# Editing a nanobody against ApaG

Our target was the Co2+/Mg2+ efflux protein ApaG from Gammaproteobacteria.

Target sequence: MQLSNLISVQVNSNFIEQREADNQTLYVFGYHITIVNNSNEPVQLLRRHWLITDSDGNQSEVEGEGVVGLQPTIEANGEFQYSSGSTFKTQVGTMQGKFMMVDATGQPFDVAIEPFLLADSTMIH

Starting nanobody, numbered sequentially rather than by an antibody scheme: QVQLVETGGGLVQAGGSLRLSCVASGGTLSIYNMGWFRQAPGKERDFVAGISLIGGITYYQDSVKGRFTISRDNAKNTVYLQMNSLKPEDTAVYYCKAGLSDEALYSGSGKVWGRGTLVTVSS

Every structure and every effect of an edit was inferred from computational predictions, and none was measured.

## Across the three CDR loops

We began with I57S+G99A+Y106L. In the binder, I57 grazed target S83, G99 had no lasting partner, and Y106 lay against target V68 and G69. Predicted binding was sharply reduced, and the nanobody could no longer be placed with confidence. Losing the aromatic ring or stiffening CDR3 at a glycine may have contributed. The starting design remained the incumbent, the best so far and the parent of the next candidate.

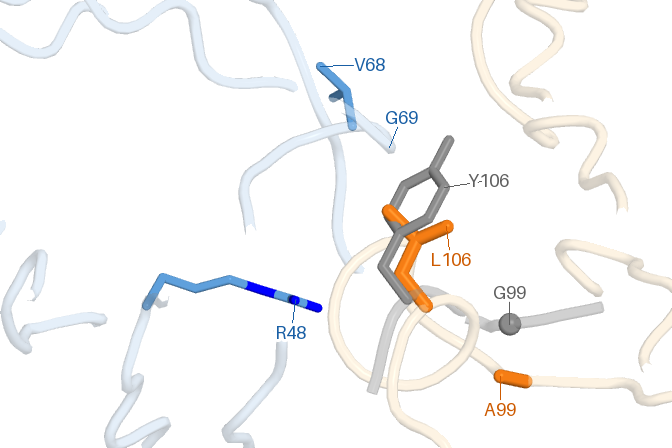
Binder edits Y106L+G99A near target R48, V68 and G69, with old side chains gray, new ones orange and target residues blue. Dashes in these pictures mark polar contacts in a single prediction; a bond that most other predictions lack is treated as absent in the text.

L53F+Y59D changed CDR2, where L53 touched target V28 and G85, and Y59 rested on target V68 and Y82 while hydrogen-bonding to the S83 backbone. The pair was predicted to destabilize the complex severely. No reliable pose emerged, perhaps because phenylalanine crowded one site or aspartate brought charge to the largely nonpolar other.

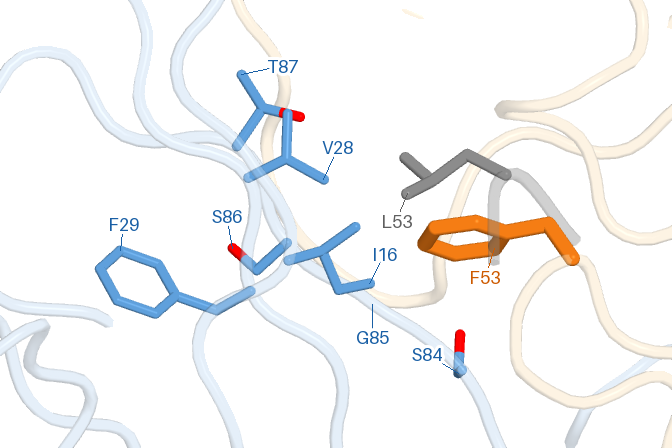
Binder edit L53F among target I16, V28, G85 and T87.

Next came T28S+S101N+D102N. Binder T28 brushed target R19, A21 and D22, binder S101 touched target S86, and binder D102 met target S84 and made a backbone hydrogen bond to R48. This candidate was predicted to impair binding. Its placement was uncertain, so the loss of negative charge near the target arginine was only a possible cause.

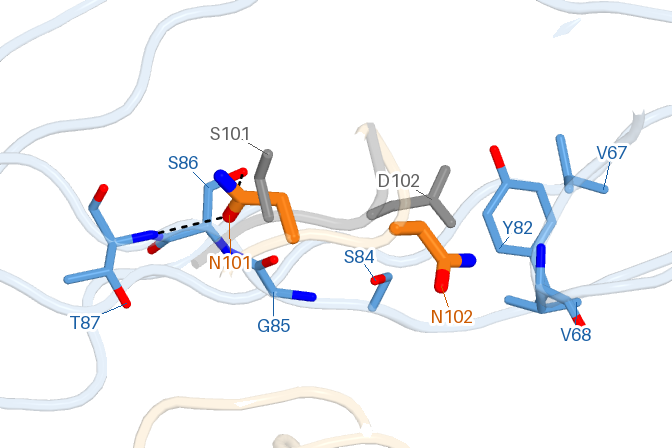
Binder edits D102N+S101N with target V67, V68 and S84 through T87.

In N33Y+S52G+I54F, the outgoing N33 hydrogen-bonded to the backbone of target G85, binder S52 skimmed target S83 through G85, and binder I54 nestled against target I16, G30 and S84. Predicted binding was greatly reduced, with no dependable pose. Two new rings may have been too bulky for this face of the sheet, although the glycine could also have loosened CDR2.

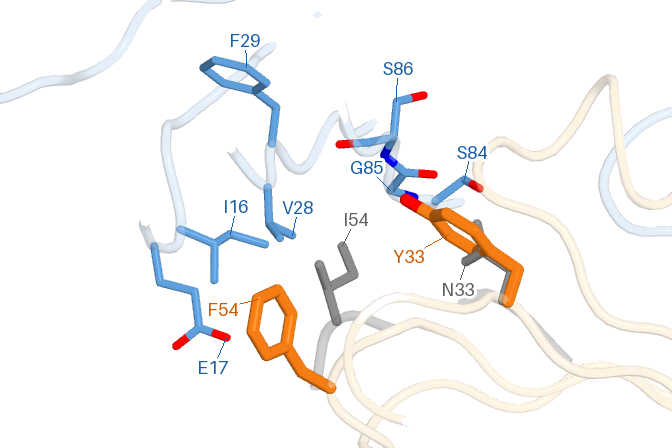
Binder edits I54F+N33Y, laid onto the earlier pose, near target I16, V28, S84 and G85.

I31Y+Y59F altered binder I31, whose backbone hydrogen-bonded to target T87, and removed the hydroxyl from binder Y59, a partner of the target S83 backbone. Together they were predicted to diminish binding heavily. Without a trustworthy structure, we could not distinguish crowding in CDR1 from the loss of a hydrogen bond in CDR2.

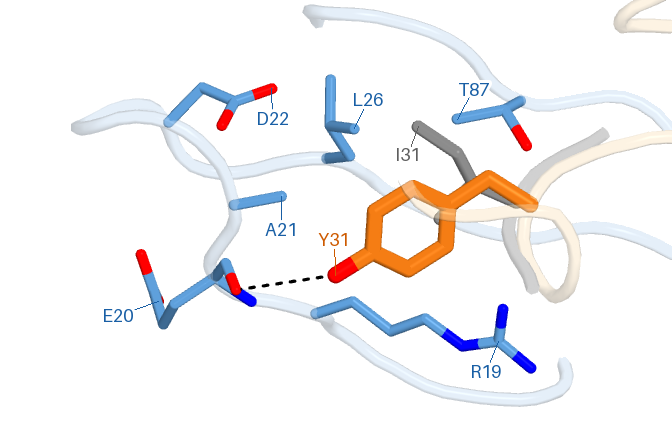
Binder edit I31Y beside target R19, A21, L26 and T87.

Y59H+D102I replaced the tyrosine lying on target V68 and Y82 and the aspartate beside target R48 and S84. It was predicted to destabilize the complex. Binder H59 kept only target V68, while binder I102 touched target S84 and G85 and paired backbones with G85. The hydrogen bond from binder S30 to target R19 also disappeared. The new contacts apparently did not repay those lost.

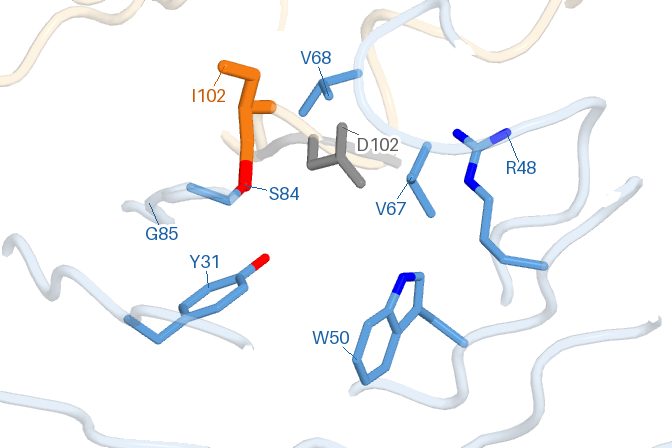
Binder edit D102I with target R48, W50, S84 and G85.

## CDR3 and the neighbouring loops

L105N+G108D+S109T, still made on the starting design, changed three CDR3 residues that had no consistent contact with the target. It was predicted to improve binding and became the incumbent. Binder N105 made a backbone hydrogen bond to target S60, but D108 and T109 found no partner, and some contacts with target S86 and T87 were lost. The contacts did not readily explain the gain; a more polar loop may simply have settled differently.

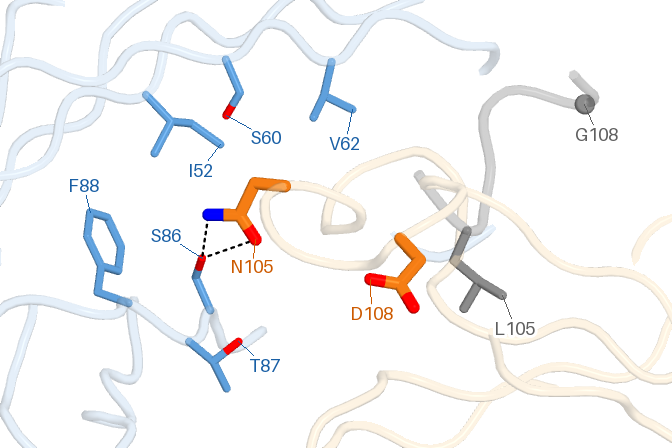
Binder edits L105N+G108D near target I52, S60 and V62, with the old binder laid onto the new pose.

In that incumbent, binder L100 only grazed target R48, while binder D102 formed a salt bridge with it. L100I+D102L was predicted to impair binding severely. No pose could be trusted, but leucine cannot form a salt bridge, and every candidate that replaced D102 had fared worse. Each also carried other edits, so the case for aspartate remained circumstantial.

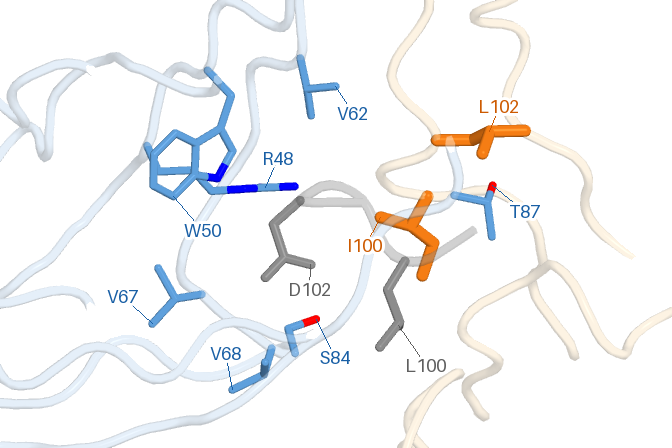
Binder edits D102L+L100I, laid onto the earlier pose, near target R48, W50, V62 and T87.

G27Q+L53S+Y59N changed a glycine at the fringe of target D22, the leucine against target G85 and T87, and the tyrosine engaging target V68, Y82 and S83. Predicted binding was reduced by a wide margin, and the binder's position became uncertain. Smaller polar side chains plausibly removed nonpolar surface that CDR2 needed.

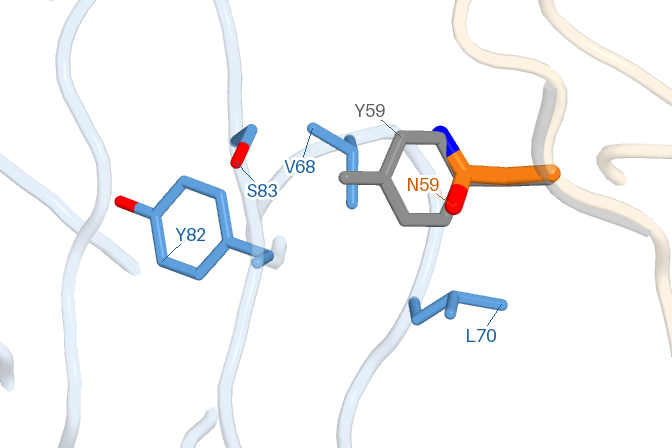
Binder edit Y59N, laid onto the earlier pose, beside target V68, L70, Y82 and S83.

We then had I31V+S101R. Binder I31 leaned on target A21 and L26, and binder S101 hydrogen-bonded to target R48. The candidate was predicted to stabilize the complex, and both edits were carried forward.

In a shifted pose, binder R101 lay along target I52 and F88, formed a salt bridge with D54, and hydrogen-bonded with S60, S86 and the T87 backbone. Binder V31 touched target R19 and L26, and the backbones of binder V31 and L100 both bonded to target T87. Arginine seemed well suited here, with a long stem for the nonpolar residues and a charged tip for the aspartate, though its share could not be separated from valine's.

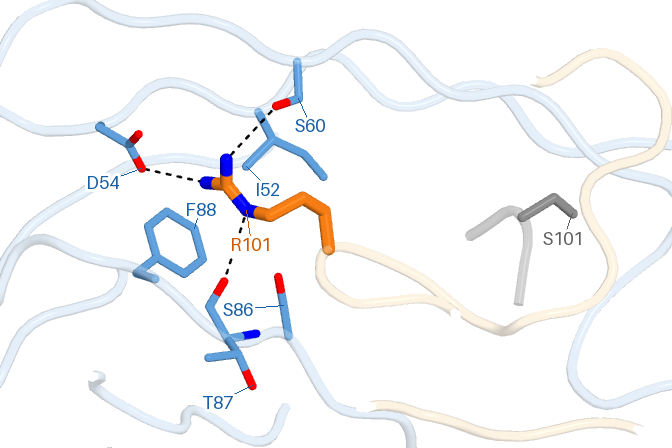
Binder edit S101R among target I52, D54, S60 and F88, with the old binder laid onto the new pose.

S107D changed a single CDR3 serine that lightly touched target R47, E63 and G64. This edit was predicted to boost binding, giving us a new incumbent. Binder D107 formed a salt bridge with target R47 and settled against target E63, backbone bonded to backbone. Those gains presumably outweighed repulsion from the glutamate's nearby negative charge.

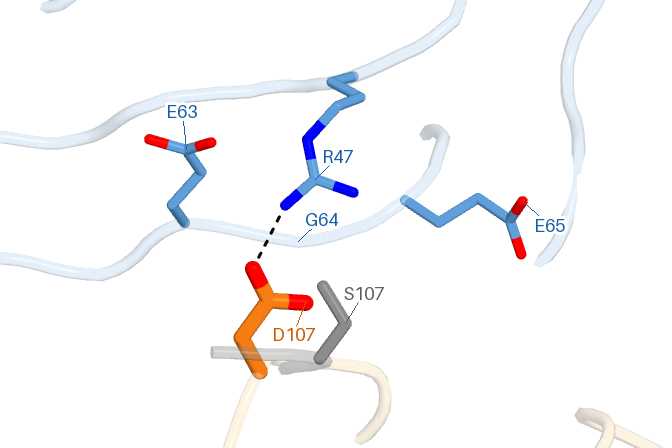
Binder edit S107D beside target R47, E63, G64 and E65.

## Around target R19 and R48

Over in CDR1, S30F replaced a serine that hydrogen-bonded to target R19 through both backbone and side chain. The complex was predicted to be strongly destabilized. Binder F30 kept the backbone bond and lay against the arginine, but had no hydroxyl to offer. Ring contact seemed a poor substitute for that polar bond, although contacts also changed as far away as binder D107.

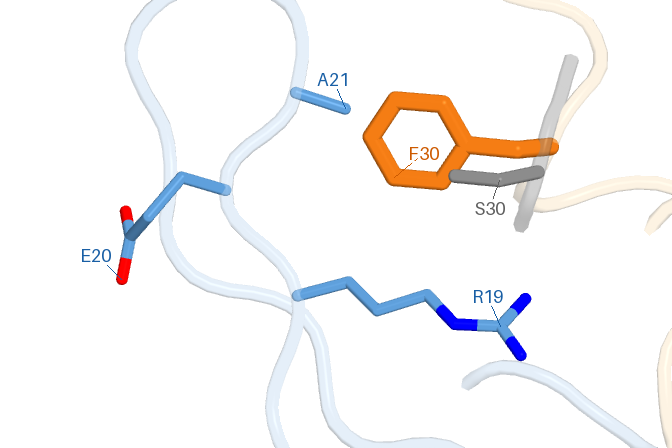
Binder edit S30F next to target R19, E20 and A21.

E103N shortened and neutralized a CDR3 glutamate that rested on target R48, V67 and V68, with a salt bridge to R48 and a hydrogen bond to the V68 backbone. Predicted binding was reduced. Binder N103 still hydrogen-bonded to target R48 and touched V68, but the salt bridge and the bond to V68 were gone. Both charge and reach probably mattered.

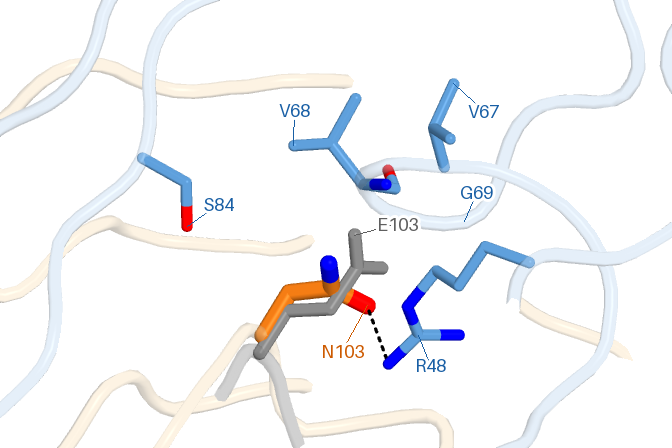
Binder edit E103N with target R48, V67 and V68.

R101A+D107S removed the binder arginine that reached target I52, D54 and S60, along with the aspartate paired with target R47. It was predicted to diminish binding greatly. The pose shifted, leaving binder A101 with only a backbone hydrogen bond to target R48 and binder S107 with no steady partner. Binder L100 also lost its backbone pairing with target T87. Losing both salt bridges was a likely cause, though the arginine's own contribution was not isolated.

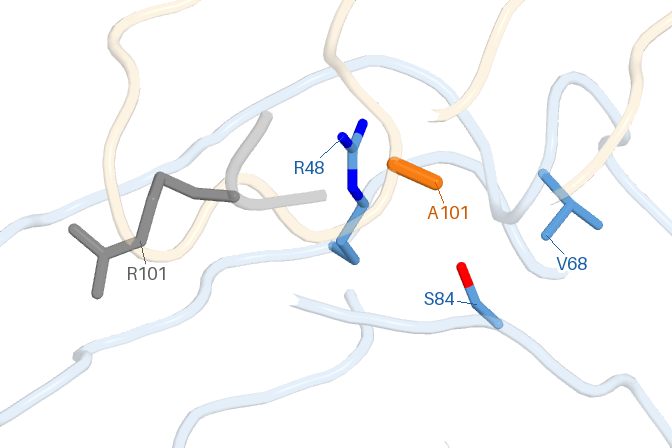
Binder edit R101A near target R48, V68 and S84, with the old binder laid onto the new pose.

T28L+L53V+N105K spanned all three loops. Binder T28 touched target A21 and bonded through its backbone to D22, binder L53 sat on target V28 and G85, and the backbone of binder N105 now bonded to target R48. The combination was predicted to impair binding. Binder L28 and V53 kept their packing partners and K105 touched target V62, but both backbone bonds vanished, as did the one between binder D107 and target E63. Those losses, or extra positive charge near the target's arginines, may have been responsible.

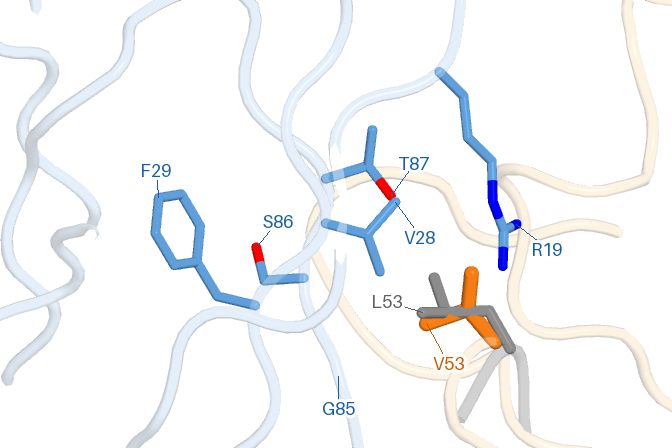
Binder edit L53V near target V28, G85 and T87.

S30K put a lysine in place of the serine hydrogen-bonded to target R19. Predicted binding was steeply reduced. Binder K30 gained a salt bridge with target E17 but lost its hold on R19, and binder E103 lost its salt bridge with target R48. As with phenylalanine, the result suggested that a large side chain could not replace serine's close fit to R19.

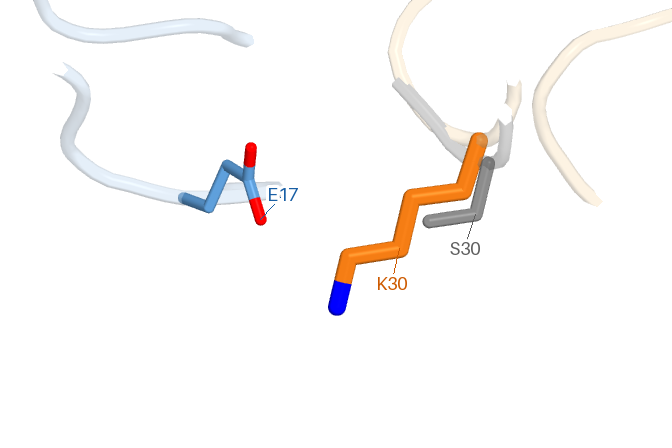
Binder edit S30K and target E17, with the old binder laid onto the new pose.

## The whole interface

The best design overall carried I31V+S101R+L105N+S107D+G108D+S109T. Its interface was modelled with confidence, and predicted binding was greatly improved over the start.

Final sequence: QVQLVETGGGLVQAGGSLRLSCVASGGTLSVYNMGWFRQAPGKERDFVAGISLIGGITYYQDSVKGRFTISRDNAKNTVYLQMNSLKPEDTAVYYCKAGLRDEANYDDTGKVWGRGTLVTVSS

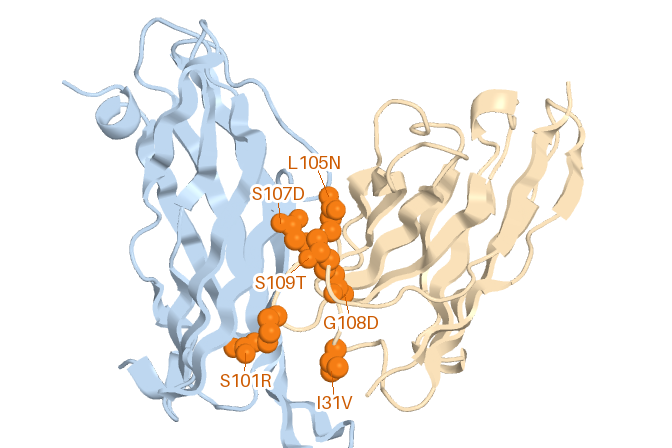
The final complex, with the target pale blue, the binder pale orange and the side chains that differ from the start as orange spheres.

So what did ApaG want from a binder? In CDR3, the predictions favored charges that complemented the target's own: binder R101 against target D54, binder D102 and E103 against target R48, and binder D107 against target R47. Single edits supported E103 and D107 directly, whereas the evidence for R101 and D102 came from combinations. Backbone hydrogen bonds from binder L100 and N105 further tied the loop to the target's strands.

In CDR1, the predictions favored a small polar serine at binder position 30, facing target R19. More tentatively, they favored compact V31 and N33, aliphatic L53 and I54 against the sheet around target V28 and G85, and a tyrosine at binder position 59 beside target V68.

They disfavored large side chains at binder position 30 and candidates that removed the CDR3 salt bridges, added rings at positions 31, 33, 53 or 54, or made the nonpolar contacts of CDR2 small and polar. An added contact, even a salt bridge, was no guarantee of better predicted binding when existing bonds were lost along the way.